# Minibinder design against a DUSAM domain-containing protein

The target is a DUSAM domain-containing protein from Archangiaceae.

Target sequence: MRALLRRTAPTAAINEAETEEALKSPEGAEALMGMVLSRFRESARRFLNSMYRMTSLRDSGDIEGACQQMCDVLAVEVVPRFRQAAEEQLKGLK

Starting binder sequence: MKKRFEDFSEPQRQLIKVMVANLKPYPGEEKVVRLFLKAFMEGADEAFKKNPGLEEVVLRLVKEN

This is the structural model for those sequences.
């Protein structure tokens, strides 16, 4: 559990010092887990909504708007496969 | 996760496979990994409910890898 939390806390924008402070107690570790899980839930929702909006914009002819959706994903997304997907879509939109 | 793997739709099963591959879990982390998958799939399910055409988009993205 603790090792996985250390690997995933950066995706929740939690730095190393905050992570180690939280892991000093059972209560802190539980709170850290909740925050990381919440960010994973948000990331999945955000990524999929952005992909949907990109597709809709592309199908309506707004290529610039579609590209912006993928750029917005790249600004915040830390899951490597989702970053790769956004990059592939940008390449295809040109 | 409340459902068995077979009870998920094909897009959902592919997202599960992608997330497991990205977490790269160590032996002994299976319980915690299931919690991460549950949170991830809850967010994905919300997006699918609001955007019915999204399943086709997900299948295309996963297939390209």

Nothing here has been assayed: every structure and every effect on binding is a model's prediction.

## Helix 1 and other binder sites

The first design makes the mutation A21→S in helix 1 and is predicted to be harmless. Neither side chain keeps contact with the target, so the added hydroxyl has no partner there. Binder M19 gains a contact with target F82, without evident benefit. The starting sequence remains the working design.

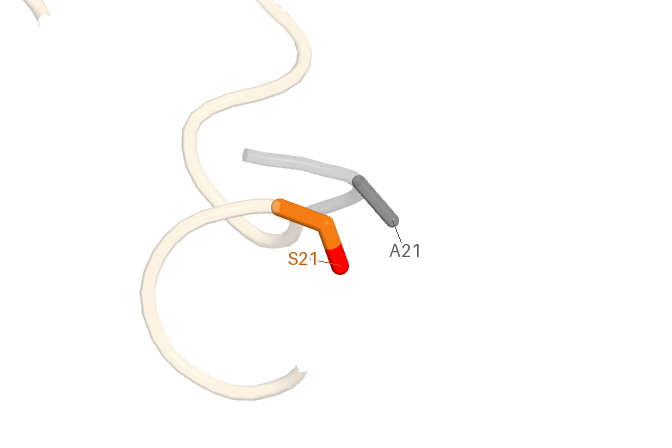
A21→S, with no target residue near enough to draw; close-ups show old side chains in gray, new ones in orange and target residues in blue. Only one of the repeated predictions is pictured each time, with dashes for its possible hydrogen bonds; a bond that most other predictions lack is treated as absent in the text.

Q12→E, also in helix 1, is predicted to be helpful and enters the working design. Neither residue holds a target contact at this stage. Elsewhere, binder R60 forms a salt bridge with target D59 and binder V57 meets target Y52, while binder A39 leaves target R41. The benefit may be indirect.

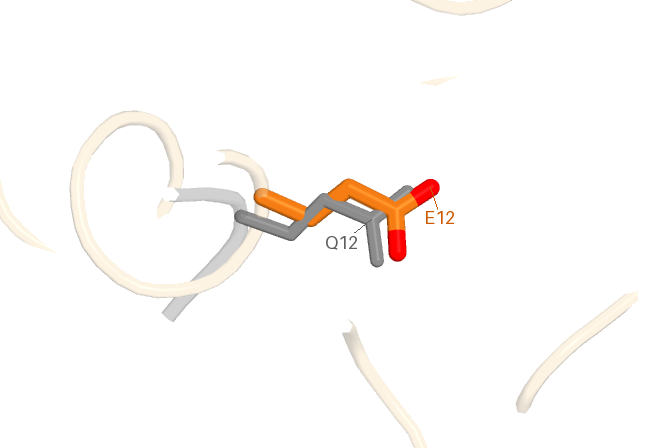
Q12→E, with no target residue in drawing range.

Combining L23→F, K50→Y and R60→K, in helices 1, 3 and 4, leaves the score about level. Binder position 23 loses target F40, position 50 is no longer near the like-charged target R53, and position 60 gives up both its salt bridge to target D59 and its proximity to target R58. The binder repositions, bringing its E10 to target T55 and R58 and its P11 to target M51. Gains and losses may cancel, and the mutations are not kept.

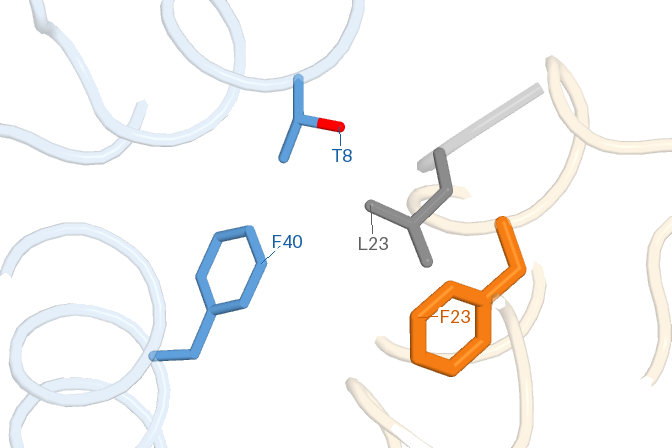
L23→F, shown with target T8 and F40.

S9→P, in the loop before helix 1, is predicted to be very harmful. The serine has no lasting target contact, yet with proline the model cannot place the binder reliably. A serine just ahead of a helix often caps it, so the loss may lie in the binder's own structure. S9 stays.

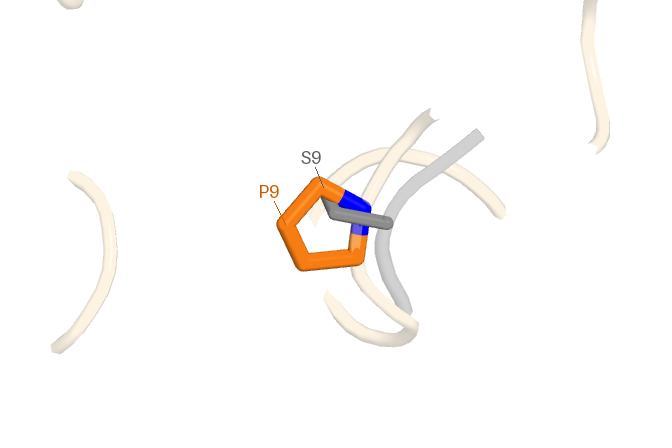
S9→P, with no target residue close by.

The design carrying N22→M, K31→E and E46→D is far superior by the score, and all three mutations are carried forward. In helix 1, N22 only grazes target V79, P80 and R81, whereas methionine settles against target F40, V79, R81 and F82. A flexible, nonpolar side chain suits this largely hydrophobic patch. Binder position 31 stays off the target, and the shorter D46 loses the salt bridge to target R45.

The binder also moves: its E10 reaches target T55 and R58, its P11 reaches target M51, and its M19 and L23 leave target F40. Methionine is a plausible source of the gain, but no design separates it from the other two mutations.

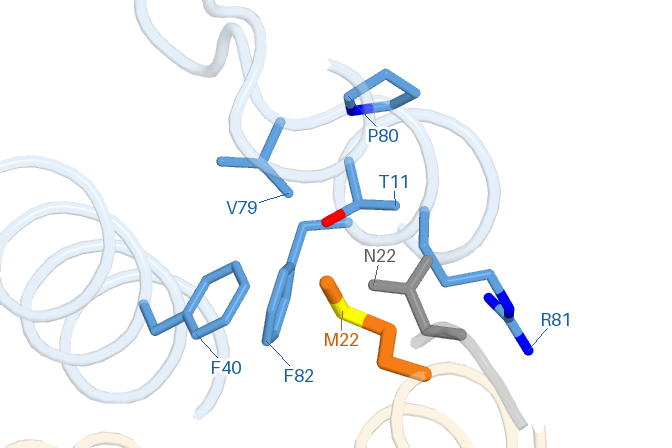
N22→M among target T11, F40, V79, P80, R81 and F82.

## Helix 2 near target L37

G43→L is predicted to do substantial harm and is dropped. The glycine lies at the fringe of target R41 and R45. Leucine contacts target L37 and makes a backbone hydrogen bond to target R41, but binder Y26, L35 and F40 lose target L4, L37 and A44, respectively. The added bulk probably pushes helix 2 out of its seat.

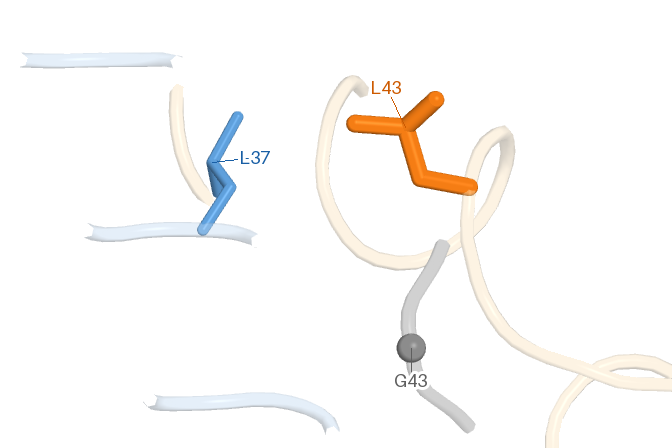
G43→L beside target L37, with the old binder laid onto the new pose.

With L35→P, the design is far inferior by the score, so leucine stays. Both residues touch target L37, and the contacts explain little, although binder Y26 loses target L4. Proline lacks the amide hydrogen that a helix needs and probably distorts helix 2.

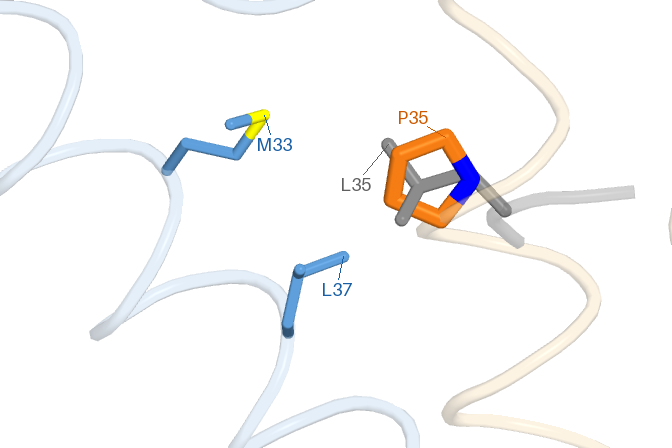
L35→P next to target M33 and L37.

Removing a methyl group with A39→G is predicted to be very harmful. Alanine rests against target L37, while glycine only skims target L37, F40 and R41. The mutation probably costs both a snug contact and some helix stability, and it is not kept.

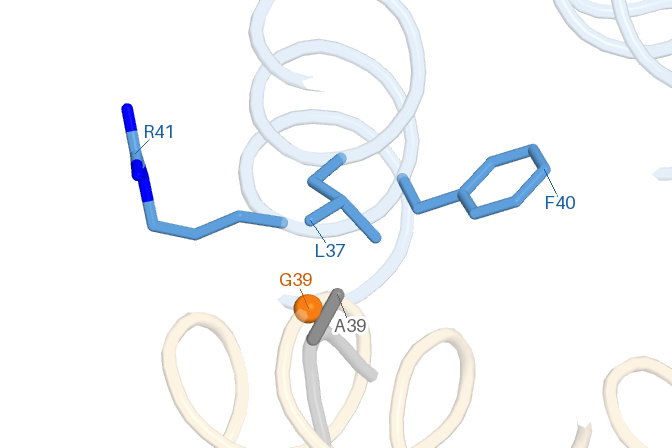
A39→G with target L37, F40 and R41.

## Target-facing and outer positions on helices 1 and 2

L15→V in helix 1 is inferior by the score. Leucine spans target A44, F47, L48 and F82, but the shorter valine reaches only F47 and L48. This hydrophobic pocket appears to need leucine's length, and the working design retains it.

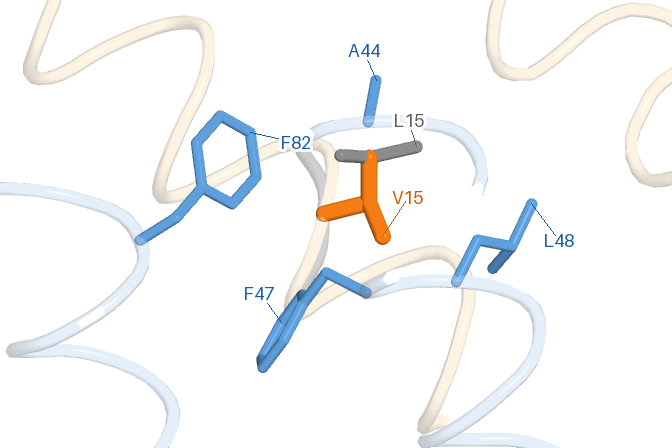
L15→V among target A44, F47, L48 and F82.

E30→P is predicted to be harmless, though it is not adopted. Neither residue engages the target. Position 30 sits at the start of helix 2, where proline is generally easier to accommodate than in the middle of a helix, which may explain the contrast with L35→P.

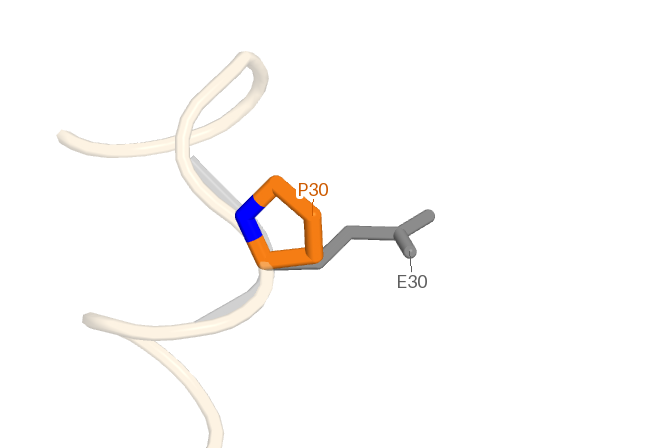
E30→P, with no target residue near enough to show.

Placing an aromatic ring in helix 1 with P11→Y makes the design far inferior by the score. Proline fits against target M51, Y52 and T55, and tyrosine keeps Y52 and T55 but loses M51. Nearby, binder E10 leaves target T55, binder Q14 leaves target F47, and binder E12 loses the hydrogen bond it now makes to target Y52. The ring seems too large for this close approach, so P11 remains.

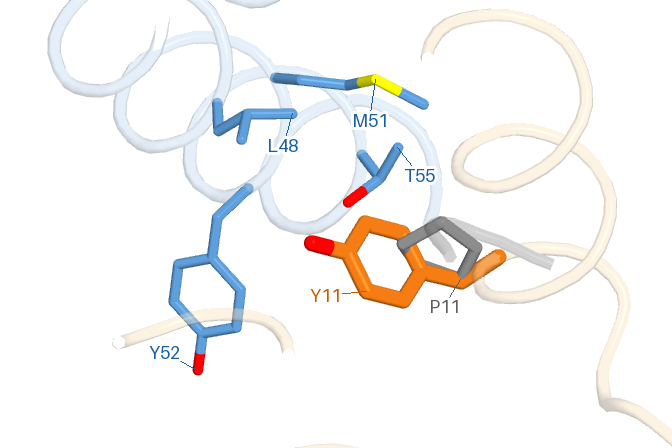
P11→Y with target L48, M51, Y52 and T55, the old binder superposed on the new pose.

The charge reversal E42→K in helix 2 is predicted to be harmless. Lysine still lies against target R41 but cannot form the glutamate's salt bridge, and binder F48 gains target Y52. That salt bridge appears dispensable. The working design keeps E42.

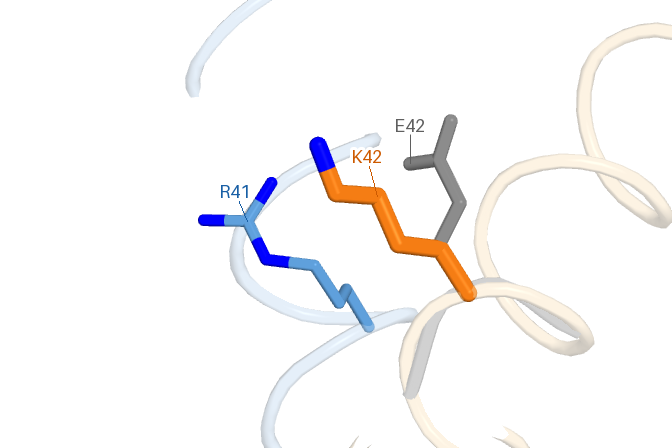
E42→K beside target R41.

For V18→Q in helix 1, the prediction is severe harm. Valine sits against target R81 and F82, whereas glutamine merely brushes R81. Binder E10 and Y26 also lose target T55 and L4. A longer, polar side chain appears to fit poorly here, and the mutation is discarded.

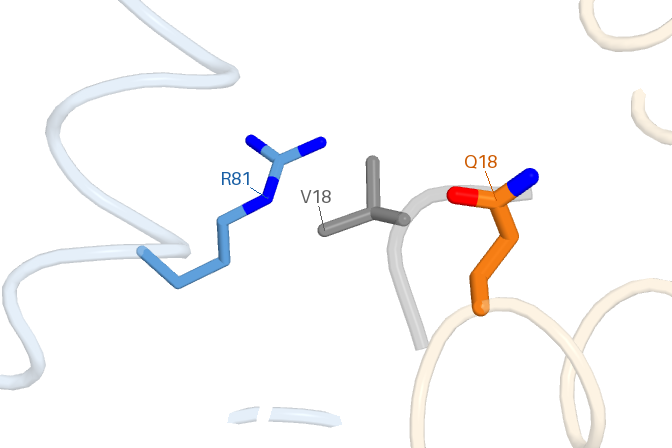
V18→Q near target R81, with the old binder overlaid on the new pose.

V18→A, E29→Y and A39→V together are far inferior by the score, and none is kept. The model finds no dependable binding arrangement. The mutations shrink the side chain facing target R81 and F82, remove a loop salt bridge to target R7, and add a branched residue beside target L37. Any of these could be responsible.

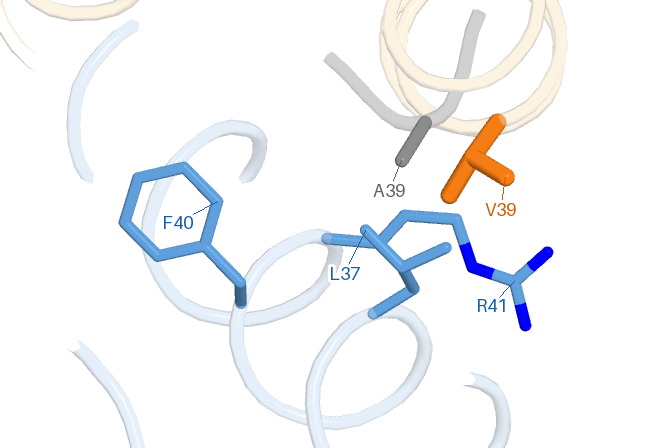
A39→V with target L37, F40 and R41.

L15→E is predicted to be very harmful and is rejected. The binder's placement becomes too uncertain to read new contacts. Glutamate would put a charge among target A44, F47, L48 and F82, which offer nothing to pair with it. Together with the milder loss from valine, this suggests that binder position 15 needs both reach and hydrophobicity.

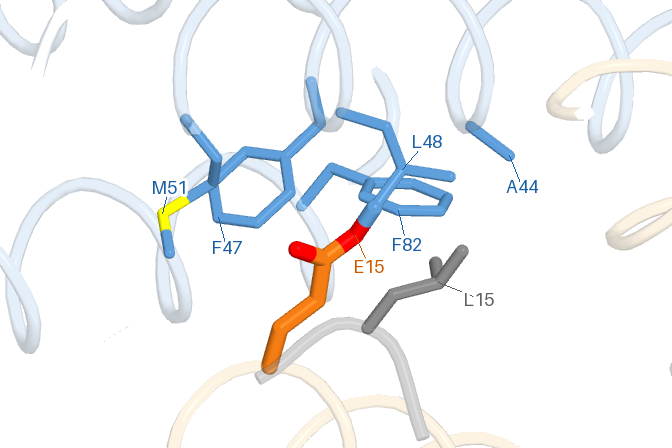
L15→E among target A44, F47, L48, M51 and F82.

## The phenylalanines of helix 2

By the score, F36→V is inferior. The ring covers target T8, M33, L37 and F40, while valine retains only target F40. Binder Y26 gains a hydrogen bond to the backbone of target R7 but loses target L4, and binder L35 loses target L37. Valine is probably too small for this broad surface, so F36 stays.

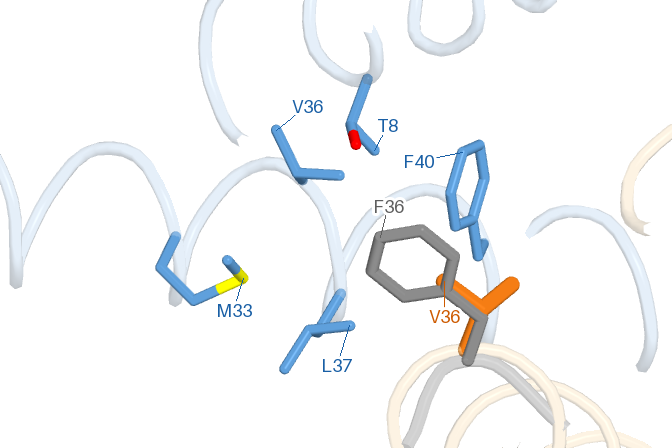
F36→V with target T8, M33, V36, L37 and F40.

Binder F40→R is predicted to be severely harmful and is not adopted. The phenylalanine nestles against the target's own F40, A44 and F82. Arginine leaves all of these and makes only glancing contact with target R41. A positive charge seems ill suited to a nonpolar pocket bordered by another arginine.

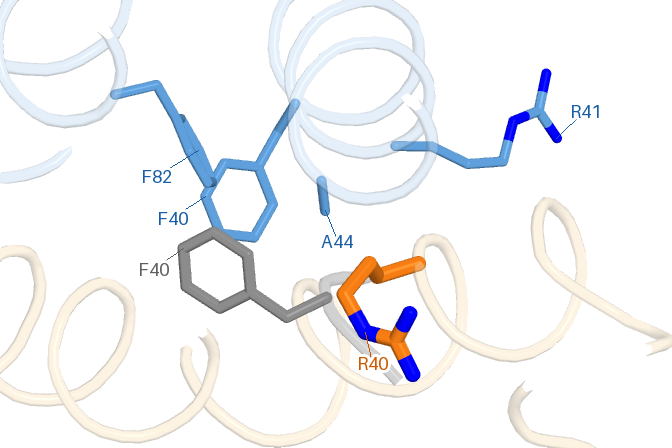
Binder F40→R with target F40, R41, A44 and F82.

## Helix 4 and the loop after helix 1

L54→M in helix 4 is superior by the score and joins the working design. Although L54 touches target L48 and Y52 in the starting complex, neither it nor methionine holds a target contact now. Binder D46 gains a salt bridge to target R45, and binder K49 meets target Y52. The effect may come through repacking within the binder.

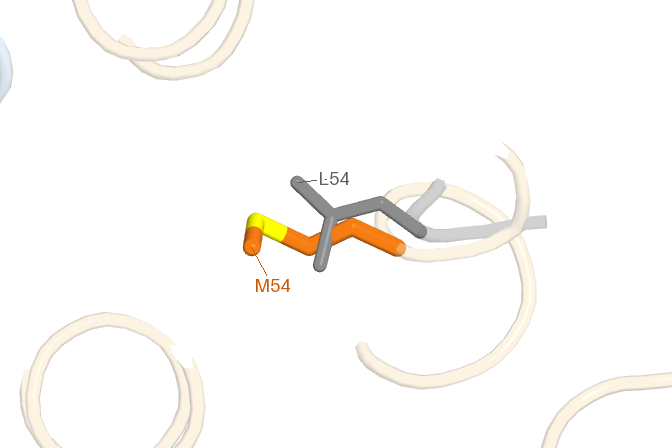
L54→M, with no target residue within drawing distance.

The loop mutation P27→A is predicted to be helpful and is kept. Neither residue engages the target. Binder E42 gains a backbone hydrogen bond to target R45, while the D46 and K49 contacts just acquired disappear, suggesting that they are not essential. The contacts give no clear reason for the improvement.

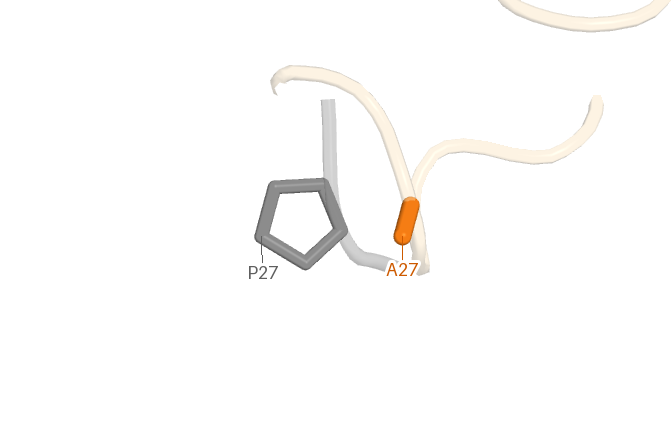
P27→A, with no target residue nearby to draw.

## The whole interface

The best design carries Q12→E, N22→M, P27→A, K31→E, E46→D and L54→M. It is far superior to the start by the score, and its interface is predicted with confidence.

Final binder sequence: MKKRFEDFSEPERQLIKVMVAMLKPYAGEEEVVRLFLKAFMEGADDAFKKNPGMEEVVLRLVKEN

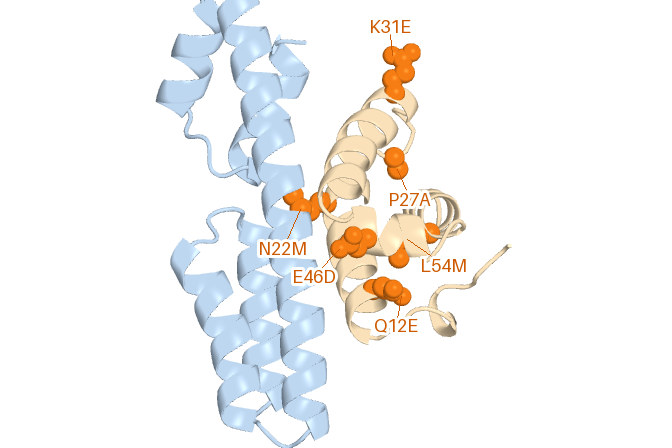
The final complex, with the target in pale blue, the binder in pale orange and side chains that differ from the start as orange spheres.

The predictions favor a hydrophobic core supplied by binder helices 1 and 2. On helix 1, position 15 favors leucine for target A44, F47, L48 and F82, and position 18 favors a compact nonpolar residue against target R81 and F82. Methionine at 22 covers target F40, V79, R81 and F82, though its contribution is not isolated. On helix 2, phenylalanine is favored at 36, across target L4, T8, L37 and F40, and at 40, against target F40, A44 and F82.

Close approaches favor small side chains: binder P11 against target M51, Y52 and T55, binder A39 against target L37, and glycine at binder position 43. Around the rim, binder E10, E29 and E42 pair with target R58, R7 and R41, while binder E12, Q14 and Y26 hydrogen-bond to target Y52, Q89 and T8. Of the salt bridges, only that of E42 is tested alone, and it appears optional.

The predictions argue against charged or polar replacements at binder positions 15, 18 and 40, smaller side chains at 15, 36 and 39, bulk at 11 and 43, and proline at 9 or 35.